The target is holo-[acyl-carrier-protein] synthase from an unclassified Candidatus Arthromitus, or possibly one domain of it: MIIGIGCDILEICRVESLLEYKGFLNKYFTDNEIYMFNTQKNKKKYVNKIASNLCVKEAFFKSISSSHKLKNFKFKDVEVLRYEDGRPYLNLLNGLKQLNNNVSITISNERDYVVSFIILEN

The starting binder is a nanobody of 118 residues: EVQLQESGGGLVQAGGSLRLSCAASGSTSRIVLMGWYRQAPGKQREVVAVIATNGNANYVDSVKGRFTISRDNAKNTVYLQMNSLKPEDTAVYYCNVILLRRGLVMEWGKGTLVTVSS

Modelled complex:
């Protein structure tokens, strides 16, 4: 049964502006995510990966917005990682752990935008 | 084995309006997202708007306030109402759907041309 749906469109160039804010990465991303960003081969891929992860986090929080029992969570409670083949997956932390294995995600990286979509099932 | 049929494209003067339609047929159960993308000459395809089954819509900034995406779940049809059209909106517009099978499956239409003359 589908219990939540979220989607988001994020303009990639906004991430370049946010990176000028000194605390941005540590406020929104886990150490594992930041490590992954720092392994990207060039600035374009670095910025794109950050934008993709941020877009997925936005879509995820939209997908749980209809559930009143899931509140007071932060962006760092959602960790967005990649398998070796590049496919994205979520590692849900803290009070969100119960939703692990119930999430389907897609990410599309357009030239100027990221599109992400999340389905929660039970 | 979903088929997508776009319609409603054409030539329009700047400031005018068009309404695009895309009907899904075939194995249409569990369509969870519908959307519109566009490709201008010499550019890569870009998202315009998407709408989930719960009615949540998302737009790129360049079309907010001018374009409205909507869907008719009974007809498995998505619409794009395009107002205040600009020459920069000239593109082939593609319908897109995501279906929930064992995972998420994406399908594309053939596209419909929109030309906005100055």
């Amino acid at each position: 049964m589908i219990i939540g749906i979220g989607c988001d469109i994020l303009e990639i160039c906004r991430v370049e502006s946010l990176l000028e804010y000194k605390g941005f990465l540590n406020k929104y991303f886990t150490d594992n995510e930041i490590y992954m960003f720092n392994t990207q081969k060039n600035k374009k891929k670095y910025v794109n990966k950050i934008a993709s992860n941020l877009c997925v986090k936005e879509a995820f929080f939209k997908s749980i917005s209809s559930s009143h029992k899931l509140k007071n969570f932060k962006f760092k409670d959602v960790e967005v990682l990649r398998y070796e083949d590049g496919r994205p997956y979520l590692n849900l932390l803290n009070g969100l752990k119960q939703l692990n294995n119930n999430v389907s995600i897609t990410i599309s990286n357009e030239r100027d935008y990221v599109v992400s979509f999340i389905i929660l099932e039970n | 084995e979903v088929q997508l049929q776009e319609s409603g494209g054409g030539l329009v003067q700047a400031g005018g309006s068009l309404r695009l339609s895309c009907a899904a047929s075939g194995s249409t159960s569990r369509i969870v997202l519908m959307g519109w993308y566009r490709q201008a000459p010499g550019k890569q395809r870009e998202v315009v708007a998407v709408i989930a089954t719960n009615g949540n819509a998302n737009y790129v900034d360049s079309v907010k306030g001018r374009f409205t995406i909507s869907r008719d779940n009974a007809k498995n049809t998505v619409y794009l109402q395009m107002n205040s059209l600009k020459p920069e909106d000239t593109a082939v517009y593609y319908c897109n759907v995501i279906l929930l099978r064992r995972g998420l499956v994406m399908e594309w239409g053939k596209g419909t041309l929109v030309t906005v003359s100055s």

The site lies mainly on the target's β-strands, where Ile2, Ile5, Cys7, Ile9, Val115, Phe117 and Ile119 form a nonpolar surface. Polar and charged target residues, including Lys62, Thr106, Glu110, Arg111 and Glu121, also belong to the site. The nanobody meets it with all three complementarity-determining regions (CDRs) and part of its framework. Residues are numbered sequentially along each chain, without an antibody numbering scheme.

Every structure and outcome described here is computed, and none is measured. Each mutant is built from, and compared with, the best design so far, called the template. All substitutions are in the binder.

The first mutant is A52I, in CDR2, where alanine only grazes target Ile5 and Phe117. It is predicted to bind more tightly and becomes the template. Ile52 packs against target Ile5, Gly6, Cys7 and Phe117, and elsewhere binder Leu100 reaches target Ile119. The branched side chain probably fits a nonpolar space that a methyl group leaves unfilled.

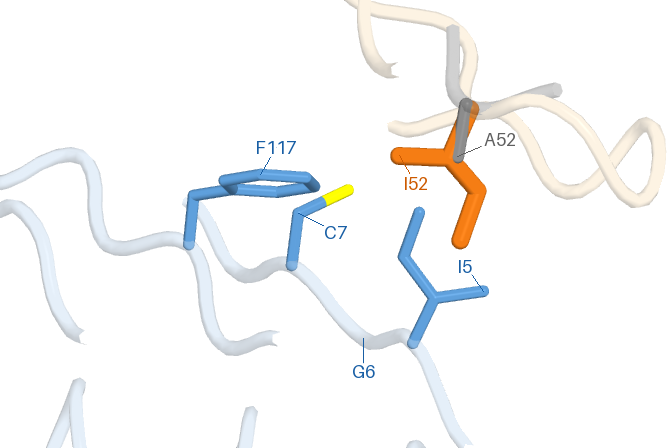
A52I beside target Ile5, Gly6, Cys7 and Phe117, with the old side chain gray, the new one orange and target residues blue. These views use one predicted model apiece and draw its polar contacts as dashes; the text follows the consensus of the predictions, so the two can differ.

In CDR3, Ile98 rests on target Phe117. The substitution I98G is strongly disfavored by the calculation, which finds no reliable placement for the binder. Glycine removes the side chain and makes the backbone more flexible, and either effect could undermine packing against the aromatic ring.

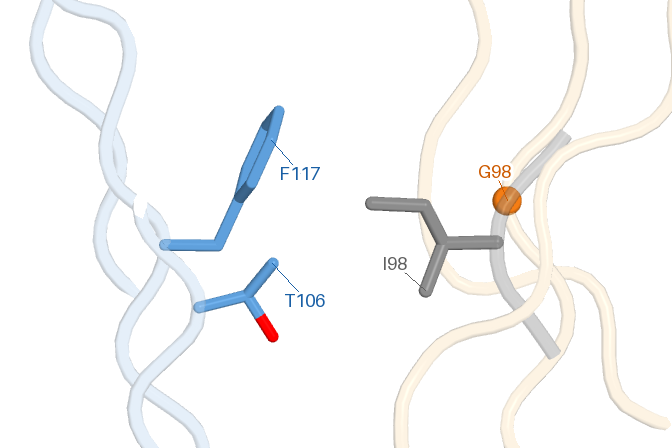
I98G with target Thr106 and Phe117.

N58M replaces a CDR2 asparagine that lies against target Cys7 and Ile9 and forms hydrogen bonds to Lys62 and the Cys7 backbone. The modelled interface improves greatly, and Met58 is carried forward. It gives up the hydrogen bonds and packs along target Cys7, Asp8 and Ile9. The framework contacts also change: binder Gln44 meets target Arg111, while binder Arg45 forms a salt bridge with Glu110 and a backbone hydrogen bond with Arg111. A flexible, nonpolar side chain seems to suit this strand better than an amide, although the framework contacts may share in the gain.

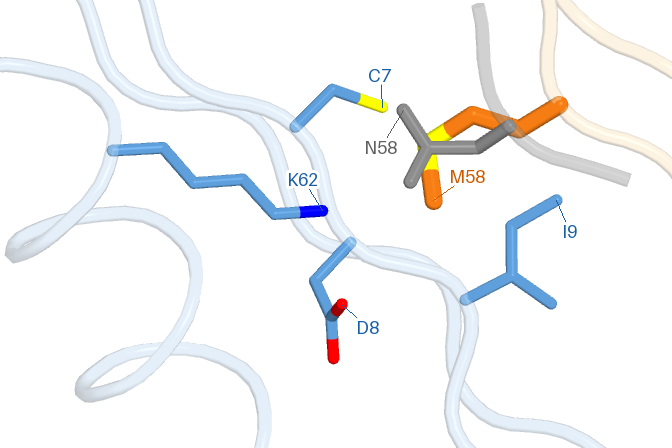
N58M with target Cys7, Asp8, Ile9 and Lys62.

The double mutant V32N/I98L alters two neighbors of target Phe117: Val32 in CDR1, which also touches target Ile119, and Ile98 in CDR3. It is far inferior by the score, and its position on the target is uncertain. Asparagine brings a polar group to a nonpolar surface, while leucine moves the branch point of the side chain. Either could be responsible.

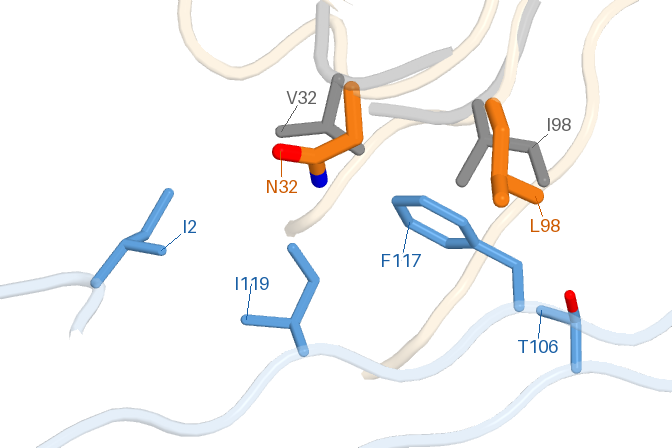
V32N/I98L overlaid on the template's pose, with target Ile2, Thr106, Phe117 and Ile119.

I52L/Y59F makes two conservative changes in CDR2. In the template, Ile52 contacts target Ile5, Cys7 and Phe117, whereas Tyr59 merely brushes target Ile9. The pair is predicted to weaken binding severely, and no dependable complex emerges. Suspicion falls on the more closely packed position 52, since leucine has the volume of isoleucine but a different shape. This mutant alone cannot separate the two substitutions.

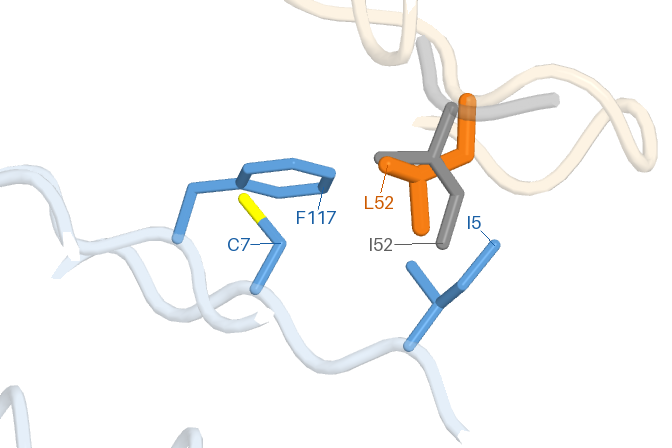
I52L overlaid on the template's pose, with target Ile5, Cys7 and Phe117.

Binder Leu104, in CDR3, lies across target Ser104, Ile105, Thr106 and Phe117. With L104H the modelled interface deteriorates sharply, to the point that the binder cannot be placed with confidence. A flat, polar imidazole is probably a poor replacement for an aliphatic group that nestles between a strand and a phenyl ring.

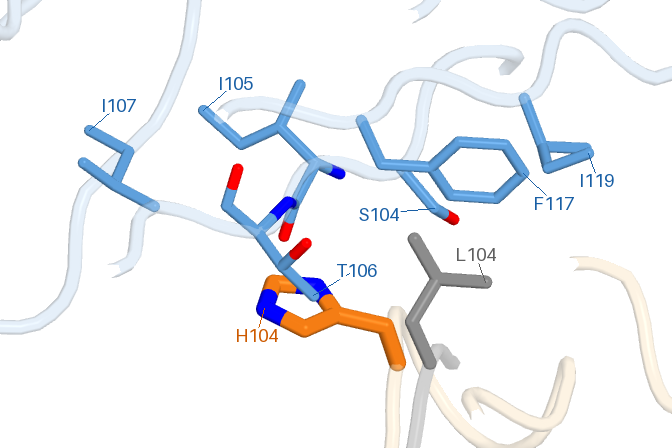
L104H overlaid on the template's pose, with target Ser104, Ile105, Thr106, Ile107, Phe117 and Ile119.

L33Y/T53L changes Leu33 in CDR1, which touches target Phe117, and Thr53 in CDR2, which scarcely reaches target Ile5. The calculation favors this mutant, so both substitutions enter the template. Tyr33 spreads over target Cys7, Val115 and Phe117. Leu53 makes only slight contact with target Ile2 and Ile5, though its neighbor Asn54 now packs on Ile5. Broader coverage by the aromatic ring is a plausible explanation, but the gain can be assigned only to the pair.

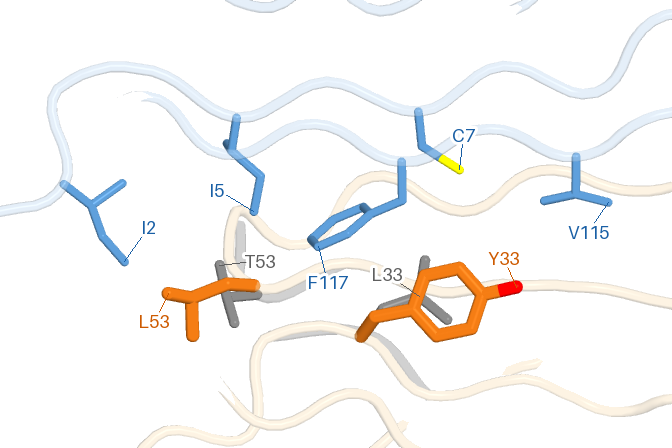
L33Y/T53L with target Ile2, Ile5, Cys7, Val115 and Phe117.

V32Y enlarges the CDR1 valine that sits on target Phe117 and Ile119. Predicted binding is essentially unchanged, and the template keeps valine. Tyr32 preserves both contacts and extends to target Ile2, while binder Leu100 loses contact with target Glu121. There appears to be room for a ring here, but no net benefit from it.

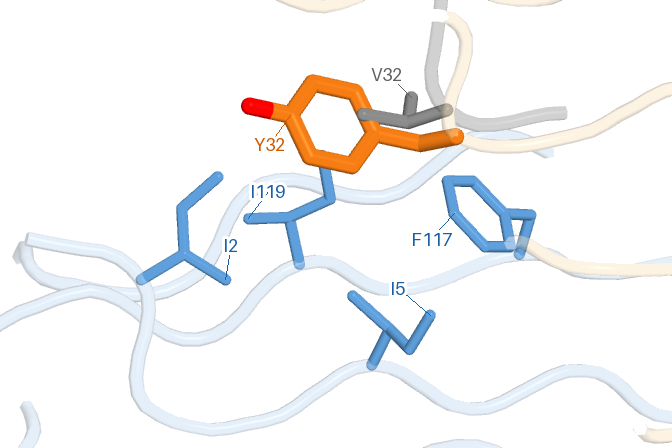
V32Y with target Ile2, Ile5, Phe117 and Ile119.

The mutant I52F puts an aromatic ring in place of the isoleucine lodged among target Ile5, Cys7 and Phe117. It is predicted to bind much more weakly. Phe52 retains Ile5 and Cys7 but loses Phe117, as does binder Val32. Binder Tyr33 leaves target Val115 and forms hydrogen bonds to the backbone of Gly6 and Ile118, and the salt bridge from binder Arg45 to target Glu110 disappears. The ring probably fits the space poorly and displaces its neighbors.

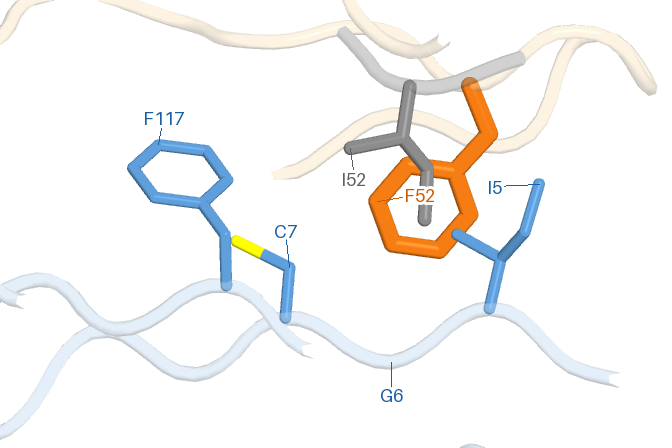
I52F with target Ile5, Gly6, Cys7 and Phe117.

Y33F removes the hydroxyl from the ring that covers target Cys7, Val115 and Phe117. The score hardly distinguishes it from the template, which retains tyrosine. Phe33 contacts target Ile5, Gly6, Cys7, Phe117 and Ile119. Binder Val50 gains Cys7 and Phe117 as binder Ile52 loses them. The hydroxyl thus appears dispensable, with the nonpolar side chains dividing much the same surface in a different way.

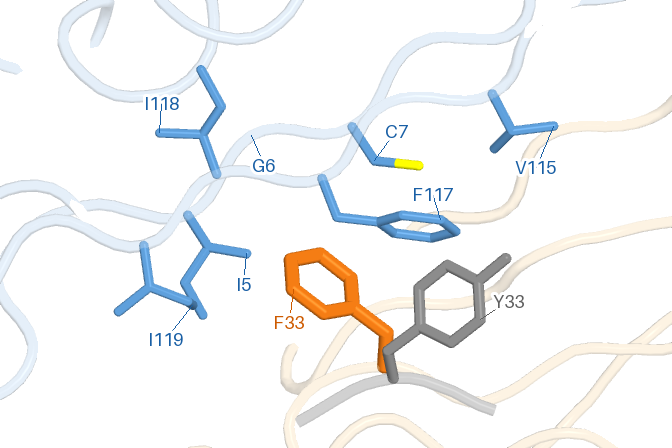
Y33F with target Ile5, Gly6, Cys7, Val115, Phe117, Ile118 and Ile119.

At binder position 53, leucine lightly touches target Ile2 and Ile5. L53I is neither favored nor disfavored by the calculation and is not adopted. Ile53 does pack against Ile5, but the position seems peripheral enough that the branching of its side chain matters little.

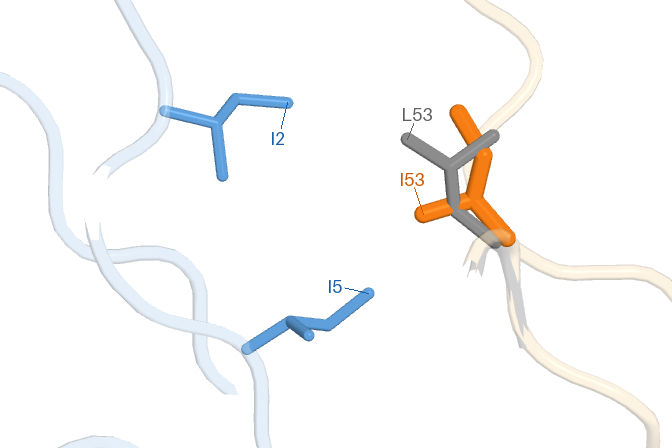
L53I with target Ile2 and Ile5.

V50I adds one carbon to a CDR2 residue that, in the current template, only skims target Cys7 and Ile9. The modelled interface is about as good as before, and valine stays. Ile50 packs on target Cys7, Ile9 and Val115, but binder Tyr33 loses Val115. One side chain may simply be taking over surface that another already covered.

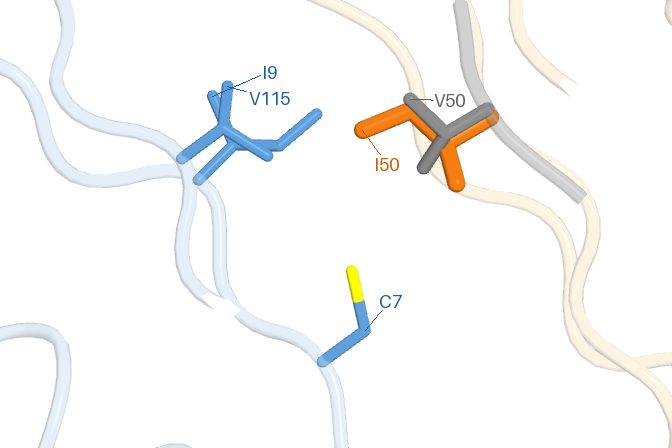
V50I with target Cys7, Ile9 and Val115.

The same small addition in CDR1 gives V32I, at the valine that contacts target Phe117 and Ile119. This mutant is inferior by the score. Ile32 touches target Ile5 and Ile119 but not Phe117. Binder Ile52 loses Cys7 and Phe117, and binder Tyr33 again trades Val115 for hydrogen bonds to the target backbone. Because tyrosine is tolerated at position 32, size alone is not the explanation. More likely, the particular shape of isoleucine disturbs the packing around target Phe117.

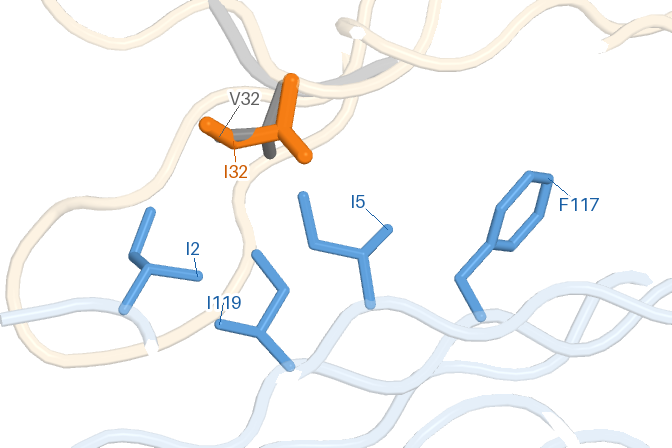
V32I with target Ile2, Ile5, Phe117 and Ile119.

I98R/L104Y changes two CDR3 residues. Ile98 now contacts target Thr106 and Phe117, and Leu104 shares these partners while also touching target Ser104 and Ile105. The mutant is heavily disfavored by the calculation, with no trustworthy binding geometry. A partly buried charge at 98 or a bulky ring at 104 could each be costly. Their effects cannot be separated, but the result agrees with the earlier losses when these aliphatic residues are replaced.

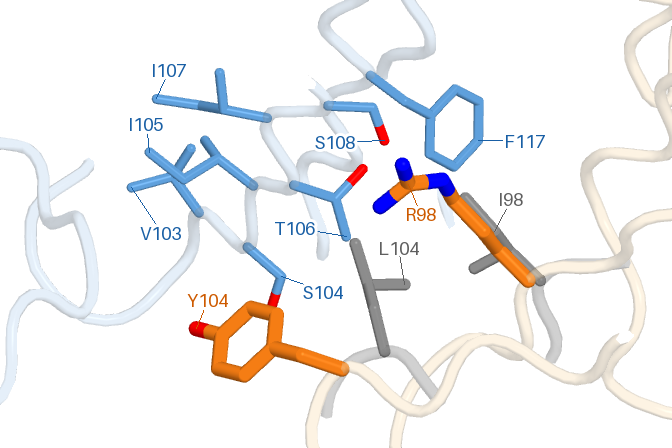
I98R/L104Y overlaid on the template's pose, with target Val103, Ser104, Ile105, Thr106, Ile107, Ser108 and Phe117.

V32S/M106N introduces polar residues at Val32, which packs on target Phe117 and Ile119, and at Met106 in CDR3, which only grazes target Ser108. The combination is predicted to weaken binding. Ser32 makes marginal contact with target Ile5 and Ile119, as does Asn106 with target Thr106. Binder Ile52 also loses target Cys7, and binder Asn54 loses target Ile5. Reduced nonpolar packing is a likely cause, though the share due to each substitution is unknown.

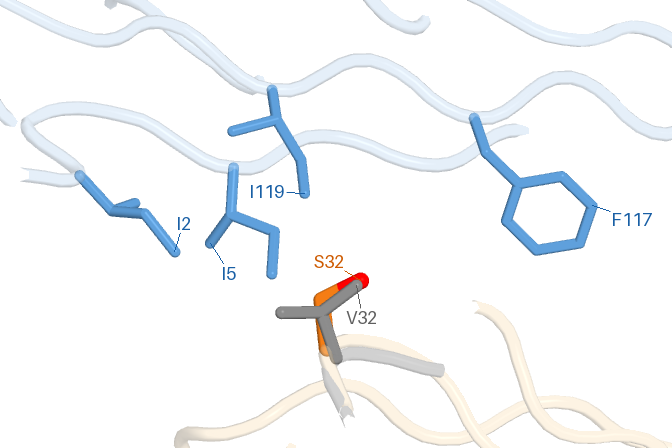
V32S with target Ile2, Ile5, Phe117 and Ile119.

L53M places an unbranched side chain where leucine brushes target Ile2 and Ile5. Predicted binding stays about level, and leucine is retained. Met53 packs on Ile2, whereas Ile53 packs on Ile5. That neither contact brings a gain suggests a permissive position, at least among nonpolar residues of this size.

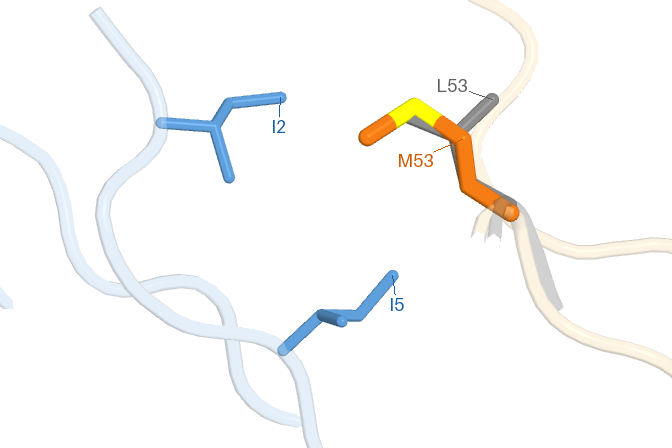
L53M with target Ile2 and Ile5.

In I52H, histidine replaces the isoleucine that contacts target Ile5, Cys7 and Phe117. The modelled interface deteriorates markedly. His52 keeps only Ile5, binder Val32 moves from target Phe117 to Ile5, and binder Tyr33 exchanges Val115 for Gly6. As with phenylalanine, a flat ring seems ill suited to the space, and the polarity of histidine may add to the cost.

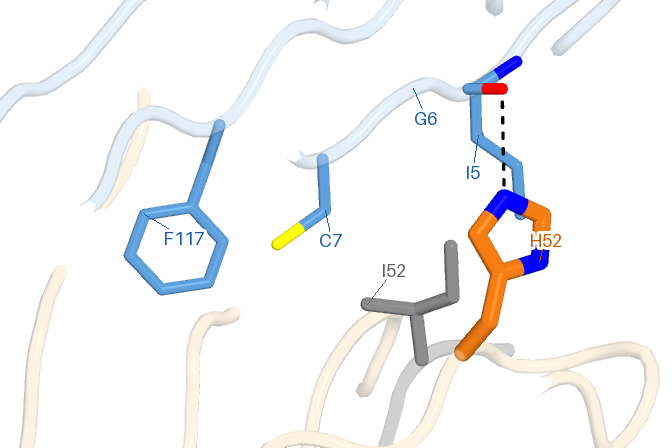
I52H with target Ile5, Gly6, Cys7 and Phe117.

M106Q changes only the CDR3 methionine that lies just within reach of target Ser108. The mutant is predicted to bind more weakly. Gln106 packs on target Thr106 and forms hydrogen bonds to Thr106 and Ser108, so the local contacts do not explain the loss. Farther away, binder Val32 loses target Phe117, Ile52 loses Cys7, and Tyr33 again swaps Val115 for backbone hydrogen bonds. The new polar contacts may come at the expense of the nonpolar cluster, and they must also repay the cost of removing water from the amide.

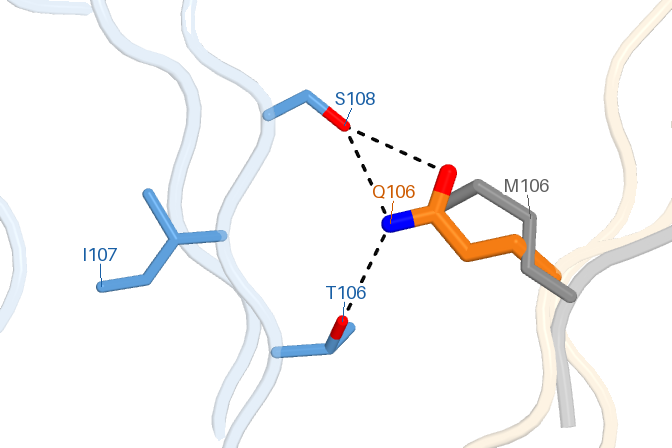
M106Q with target Thr106, Ile107 and Ser108.

Y59F, now made on its own, removes the hydroxyl from a CDR2 tyrosine that has only glancing contact with target Ile9. It is about equal to the template by the score and is not kept. Phe59 remains just as marginal to the interface. This points to I52L as the main cause of the loss in I52L/Y59F, with the reservation that the template has changed in between.

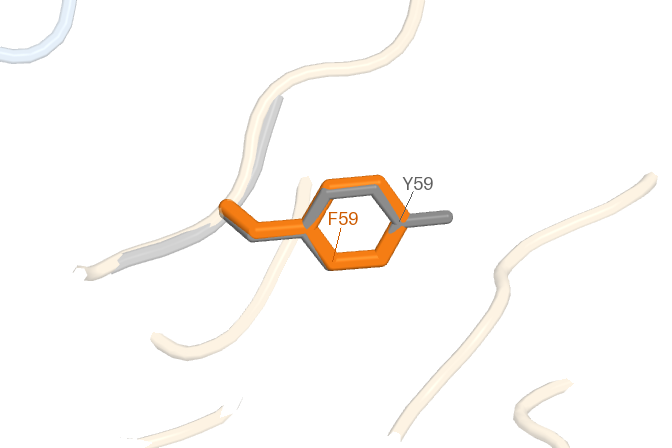
Y59F, with no target residue near enough to be drawn.

The best design is therefore L33Y/A52I/T53L/N58M. It is far superior to the starting nanobody by the score, and its interface is predicted with confidence.

Its sequence is: EVQLQESGGGLVQAGGSLRLSCAASGSTSRIVYMGWYRQAPGKQREVVAVIILNGNAMYVDSVKGRFTISRDNAKNTVYLQMNSLKPEDTAVYYCNVILLRRGLVMEWGKGTLVTVSS

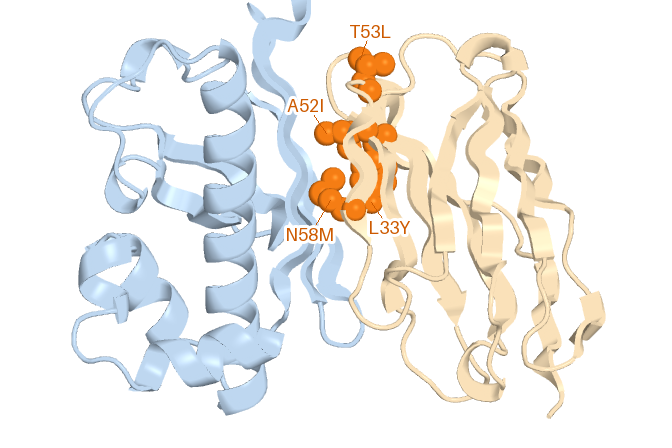
The final complex, with the target pale blue, the binder pale orange and the side chains that differ from the start shown as orange spheres.

For this target, the predictions favor closely fitted nonpolar side chains around Phe117 and along the strand from Ile5 to Ile9. Binder position 52 is particularly selective: isoleucine is preferred to alanine, rings are strongly disfavored, and even leucine probably fits badly. Ile98 and Leu104 are best preserved against target Thr106 and Phe117, since every mutant altering either loses a reliable placement. Methionine at 58 gives the largest predicted gain. Position 33 accommodates tyrosine or phenylalanine equally well, and position 32 accepts valine or tyrosine but fares worse with isoleucine. Positions 50, 53 and 59 tolerate the conservative changes tried.

Around this core, the model places binder Val47 on target Ile9, Tyr113 and Val115, and binder Leu100 on target Ile2 and Ile119. Binder Arg30, Arg45 and Glu46 form salt bridges with target Glu121, Glu110 and Arg111, respectively, although none of these binder positions is tested by substitution. The predictions argue against placing polar or charged groups in the nonpolar cluster, against replacing Met106 with glutamine, and against gaining hydrogen bonds at the expense of packing on target Cys7 and Phe117.